# Mutating a helical minibinder against a Methylobacterium DUF4376 protein

The target was a DUF4376 domain-containing protein from an unclassified Methylobacterium, and the sequence used may represent just one domain of it.

Target sequence: MAYAYEAHLAAEAGGTTWDGWAVAVNERALTRTLSEVTATLLDARKDSDPWTFADGVDRPLTNDRLKVLSLQIRRHIGVCLAVYNQVAAGIGAGAITTAEVDGAFADVDAIVLKAAS

Starting design, a minibinder of 91 residues: NSLSVASAVSEYKAFLLIIFSLLRDIAVRRIKDKDKLNKMKKKLDKNKAKVKDFLEKVEKGEIKESKEDVKKVLSDFQEKSLDEIDEAIKN

Computed backbone of the complex, before any changes:
């Protein structure tokens, strides 16, 4: 249980990718995303406005793409939770090793990106 | 015109979902006290439901609002919710 919970937290905090660029999923990144989504709603954000990726580099991100990215961040968090619930149920049944826990969370990025297509 | 506002409601519902999801995830990360976090999650659910009900009434034409006023309701939800989350960590 403790191992699977820590693997869940690590997978969530590891972030997701967008067009091959790393996207942070932490408290500061979520707060920034909320601010920029709200600005988009209020017509205060331009398509030329930048987004700061996990490597610290600002790149242009259109308002439509920001909405898609926000949905991908949401999906990443949801997939990490879904994997944790499956793994926790398997541990309760005595059926899953720590190696299998690690393998389950390694699939998160593929699941997230497949749902986005 | 009022048809333009009604046709935009599905987009406003999408904004509500995104804003709510971000607020909930921010609350989980900022509020360490379990009881305060559970109370905040319930409050966010209740407030989201109120905004959703408002949007559905606009969609049906039961409430006559401009696009600007609808956007204000969504931004107020965001601002008030962030203020409440910040207040929860101070106490």

All structures and binding effects described here came from computed models of the complex, and none was measured.

The starting design laid its first and third helices against a largely helical surface. On helix 1, the binder's Phe15, Ile18, Ile19, Leu22, Leu23 and Ile26 covered a hydrophobic strip that included the target's Leu30, Leu34, Val37, Leu41 and Leu71. Further along that helix, the binder's Arg29 and Arg30 formed salt bridges with the target's Glu12 and Glu27, respectively. From helix 3, the binder's Lys71, Leu74, Ser75, Gln78 and Leu82 ran alongside the target's Leu34, Thr38, Leu41, Leu42 and Asp43. This design served as the current lead until a variant improved on it.

1. The first variant put histidine in place of Arg30 on the binder's helix 1, and it was expected to reduce affinity sharply. The arginine had rested against the target's Glu27, formed a salt bridge with it and hydrogen-bonded to the target's Thr31. Histidine is shorter and mostly uncharged at neutral pH, so it probably could not maintain that network. The variant could not be placed reliably on the target, and the starting design was retained.

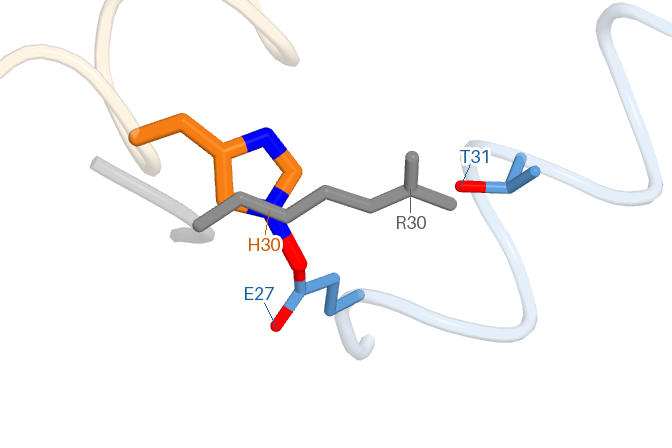
Histidine (orange) in place of the binder's Arg30 (gray), with the target's Glu27 and Thr31 in blue. Throughout, dashed lines are the polar contacts of just the one model drawn; some don't hold up in repeat predictions, and the text doesn't count them.

2. Lysine in place of Gln78, on the binder's helix 3, left predicted affinity about the same. Both side chains lay against the target's Leu34 and Thr38. Glutamine and lysine each carry a polar tip on a hydrocarbon stem, and the stem may have been all this contact required. The mutation was not kept.

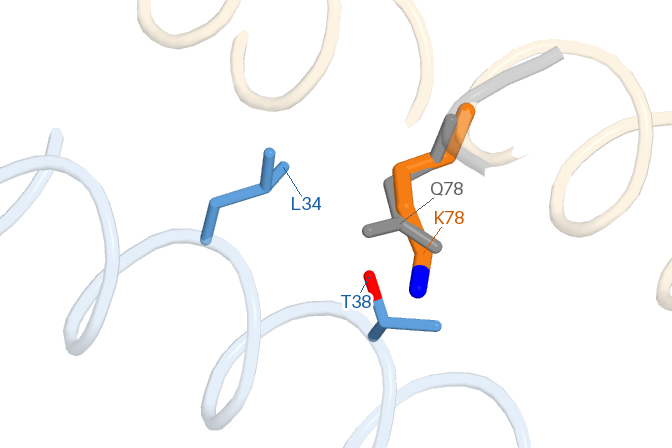
Lysine in place of the binder's Gln78, beside the target's Leu34 and Thr38.

3. With lysine in place of Arg29 on the binder's helix 1, affinity was expected to hold steady. Lysine preserved the salt bridge to the target's Glu12 and the packing against its Glu27 and Leu30, while also reaching its Asn26. Either positive side chain seemed able to serve here, and the added contact brought no evident benefit. The current lead kept its arginine.

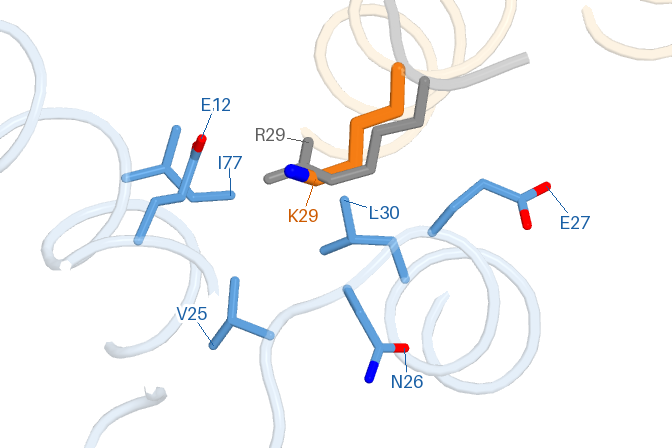
Lysine in place of the binder's Arg29, with target residues including Glu12, Asn26, Glu27 and Leu30.

4. Aspartate in place of Leu22, on the binder's helix 1, was expected to reduce affinity greatly. The leucine had sat in the middle of the interface, against the target's Leu30, Thr33 and Leu34. No dependable bound arrangement emerged for the variant, which was discarded. A likely reason was the cost of stripping water from a charged group and burying it among mostly nonpolar neighbours.

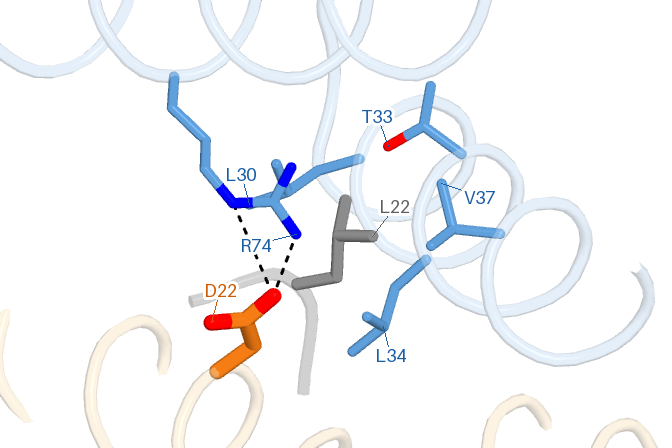
Aspartate in place of the binder's Leu22, among the target's Leu30, Thr33, Leu34, Val37 and Arg74.

5. Glycine in place of Ser21, on the binder's helix 1, was expected to enhance affinity. Serine had leaned on the target's Arg74 and hydrogen-bonded to it, whereas glycine only grazed it. Meanwhile, the binder's neighbouring Leu22 gained contact with that arginine. Glycine usually destabilizes a helix, but here removing the side chain may have let the target's Arg74 settle more favorably against the binder. This variant became the current lead.

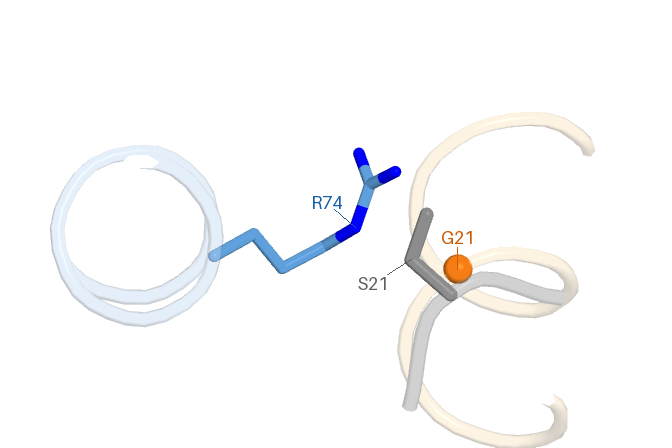
Glycine in place of the binder's Ser21, next to the target's Arg74.

6. Histidine in place of Arg30, now in the binder carrying Gly21, was expected to reduce affinity, though less severely than before. Histidine touched the target's Glu27 and hydrogen-bonded to it, but the salt bridge and the bond to the target's Thr31 were gone. The binder's Ile18 also lost contact with the target's Leu71, as did the binder's Arg29 with the target's Leu30. Arginine's charge and reach may therefore have helped seat the whole helix, and it stayed in the current lead.

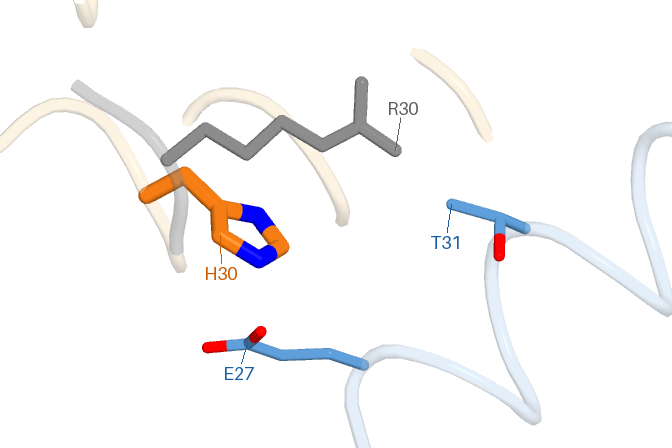
Histidine in place of the binder's Arg30, shown with the target's Glu27 and Thr31.

7. Phenylalanine in place of Leu17, on the binder's helix 1, made no appreciable difference to predicted affinity. In the current lead, the leucine only brushed the target's Arg74, while the new ring rested on the target's Leu71. The position seemed too peripheral for this exchange to matter, and the mutation was set aside.

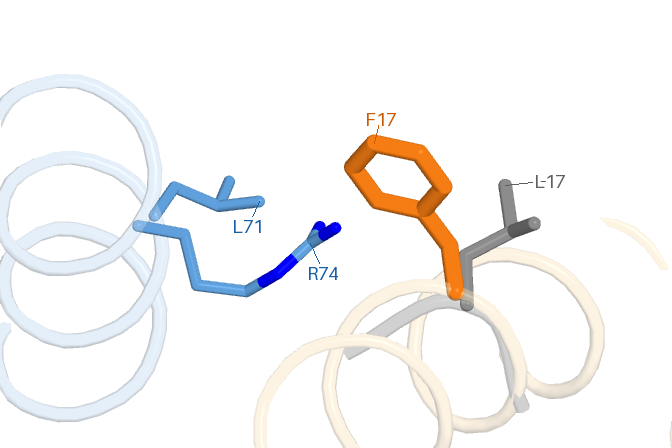
Phenylalanine in place of the binder's Leu17, near the target's Leu71 and Arg74.

8. The next variant had tryptophan in place of Ile19 on the binder's helix 1, and it was expected to reduce affinity. Isoleucine had contacted the target's Leu34. Tryptophan kept that contact, extended to the target's Thr38 and Leu41, and hydrogen-bonded to the threonine. These gains did not explain the poorer result, although the bulky ring may have been awkward to accommodate. Isoleucine was retained.

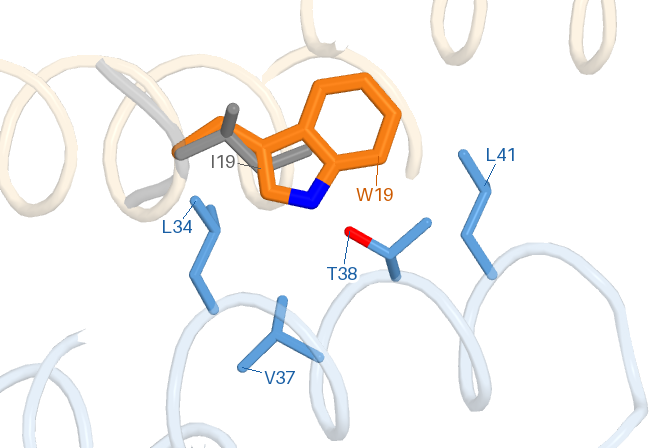
Tryptophan in place of the binder's Ile19, with the target's Leu34, Val37, Thr38 and Leu41.

9. Leucine in place of Ile18, on the binder's helix 1, was expected to enhance affinity. It maintained the contacts with the target's Val37 and Leu71 and also reached its Ser70. Leucine is the same size as isoleucine but branches further from the backbone, which may have suited both this patch and the binder's own helix. The variant, carrying Leu18 and Gly21, became the current lead.

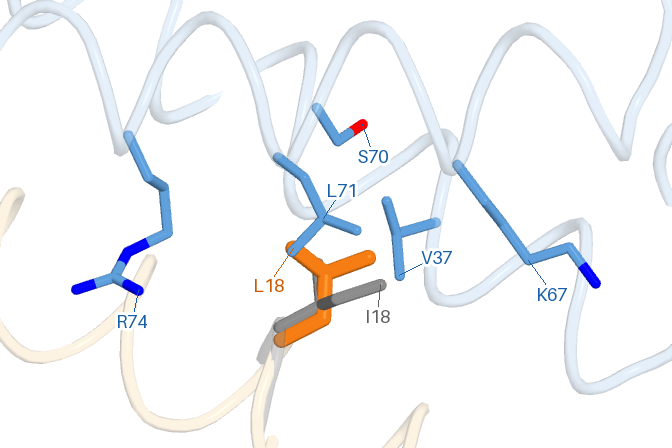
Leucine in place of the binder's Ile18, among the target's Val37, Lys67, Ser70, Leu71 and Arg74.

10. When lysine in place of Gln78 was tried on this updated binder, expected affinity was essentially unchanged. Either residue again lay against the target's Leu34 and Thr38, supporting the idea that the polar tip mattered little. Glutamine stayed.

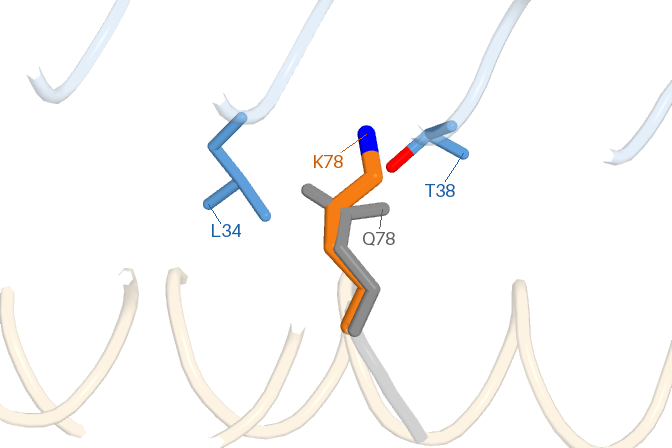
Lysine in place of the binder's Gln78, shown with the target's Leu34 and Thr38.

11. Histidine in place of Leu22 on the binder was expected to reduce affinity by a wide margin. In the current lead, this leucine nestled against the target's Thr33, Leu34, Val37 and Arg74. The variant gave no trustworthy binding geometry and was dropped. Since both a charged side chain and a mostly neutral polar ring had fared badly, the site appeared to need leucine's nonpolar character, its shape, or both.

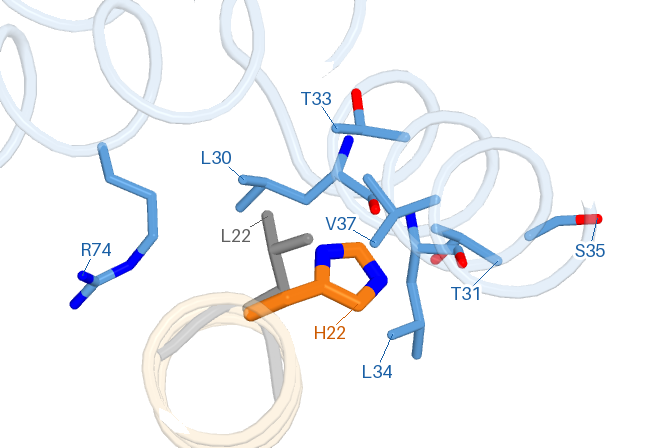
Histidine in place of the binder's Leu22, overlaid on the earlier design's pose, with target residues including Thr33, Leu34, Val37 and Arg74.

12. Tyrosine in place of Phe15, on the binder's helix 1, was predicted to be neutral for affinity. Both rings covered the target's Val37, Thr40, Leu41 and Lys67, although in the variant the binder's Gln78 lost touch with the target's Thr38. The shared aromatic ring probably did the work, with the hydroxyl merely tolerated. The mutation was not carried forward.

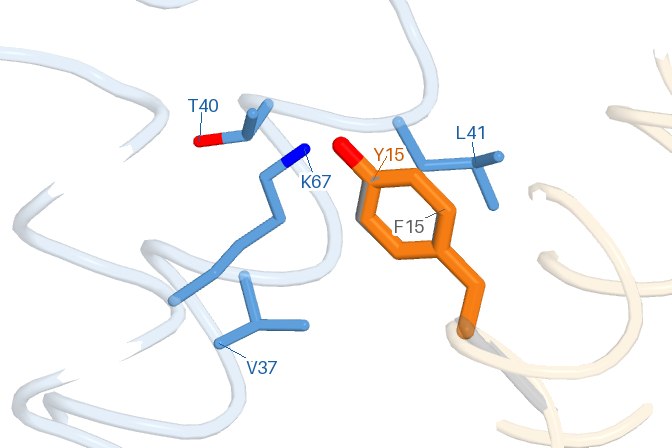
Tyrosine in place of the binder's Phe15, with the target's Val37, Thr40, Leu41 and Lys67.

13. With lysine in place of Ser75 on the binder's helix 3, modelled affinity hardly moved. Lysine met the target's Leu42 as serine had. The binder's Gln78 and Leu82 lost their respective contacts with the target's Thr38 and Leu34, which suggested that those contacts contributed little. The current lead stood.

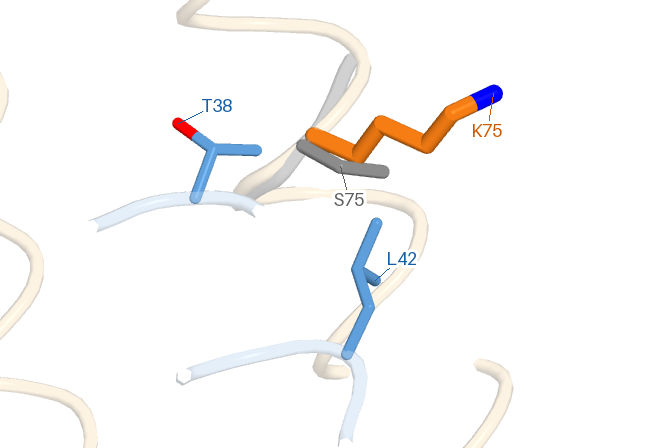
Lysine in place of the binder's Ser75, near the target's Thr38 and Leu42.

14. Phenylalanine in place of Gly21 on the binder was expected to reduce affinity. In the current lead, the target's Arg74 hydrogen-bonded to the glycine backbone, lay against the binder's Leu22 and formed a salt bridge with the binder's Asp25. Contact with the new ring replaced all of these, and Asp25 also parted from the target's Leu30. Glycine had now outperformed both serine and phenylalanine, plausibly because it left room for the arginine, and it was kept.

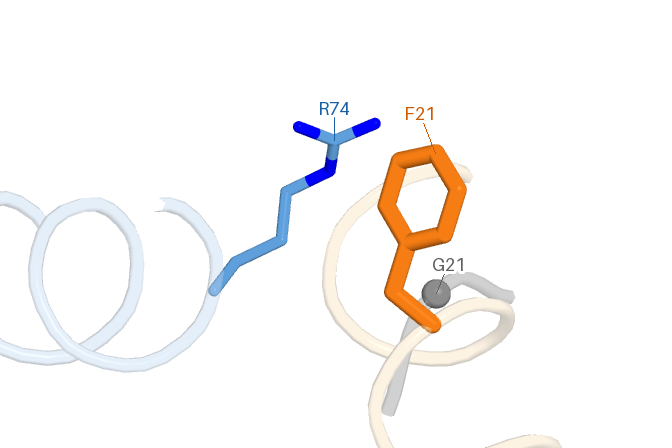
Phenylalanine in place of the binder's Gly21, beside the target's Arg74.

15. Isoleucine in place of Leu74, on the binder's helix 3, was expected to leave affinity much as it was. Both isomers touched the target's Leu41. The binder's Leu18 gained contact with the target's Arg74, and the binder's Ile19 with the target's Val37, but these additions brought no clear advantage. The mutation was not adopted.

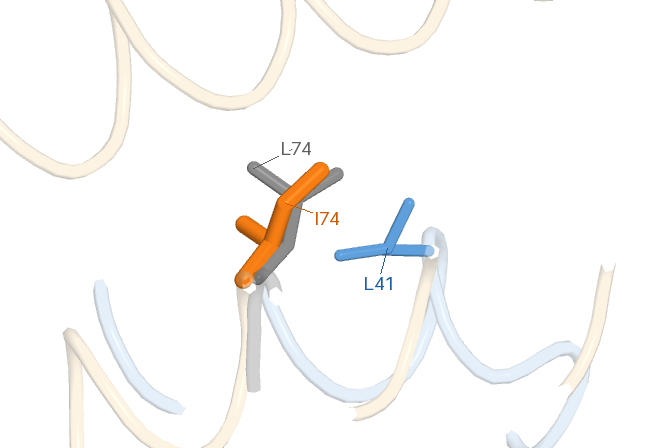
Isoleucine in place of the binder's Leu74, next to the target's Leu41.

16. Leucine in place of Lys41, on the binder's helix 2, had no notable effect on predicted affinity. Neither residue made lasting contact with the target, which probably explained why removing a charge mattered so little. The current lead was unchanged.

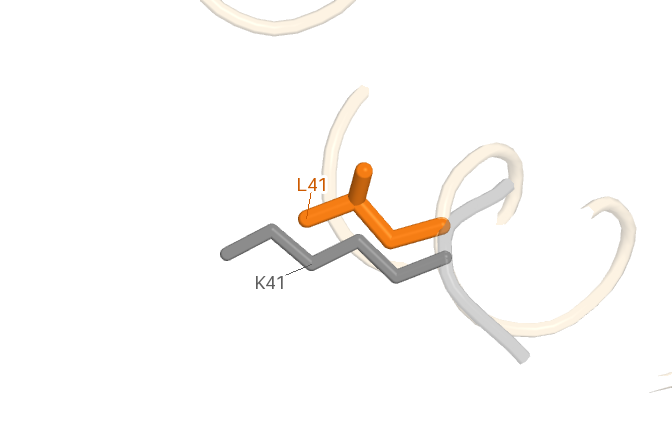
Leucine in place of the binder's Lys41, with no target residue near enough to be drawn.

The best design overall carried leucine in place of Ile18 and glycine in place of Ser21. Its interface was modelled with confidence, and together the two mutations were expected to enhance affinity greatly over the starting design.

Final sequence: NSLSVASAVSEYKAFLLLIFGLLRDIAVRRIKDKDKLNKMKKKLDKNKAKVKDFLEKVEKGEIKESKEDVKKVLSDFQEKSLDEIDEAIKN

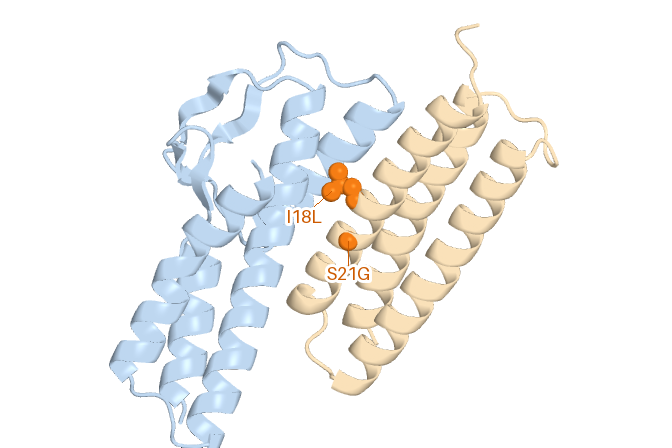
The whole final complex, with the target in pale blue, the binder in pale orange and the mutated binder positions, Leu18 and Gly21, as orange spheres.

The predictions favored a binder whose first helix presented well-fitted nonpolar side chains to the strip around the target's Leu34, Val37, Leu41 and Leu71. On the binder, that meant leucine at positions 18 and 22, isoleucine over tryptophan at 19, and either phenylalanine or tyrosine at 15. They also favored glycine at 21, apparently to let the target's Arg74 reach the binder's backbone and Asp25. Arginine was preferred at binder position 30, facing the target's Glu27 and Thr31, while either arginine or lysine served at 29, opposite the target's Glu12. Helix 3 supplied additional packing and tolerated the mutations tried at 74, 75 and 78.

The models argued against polar or charged residues at binder position 22, bulky rings at 19 or 21, and histidine at 30. Across these variants, suitable shape and chemistry were a better guide to predicted affinity than extra contacts alone.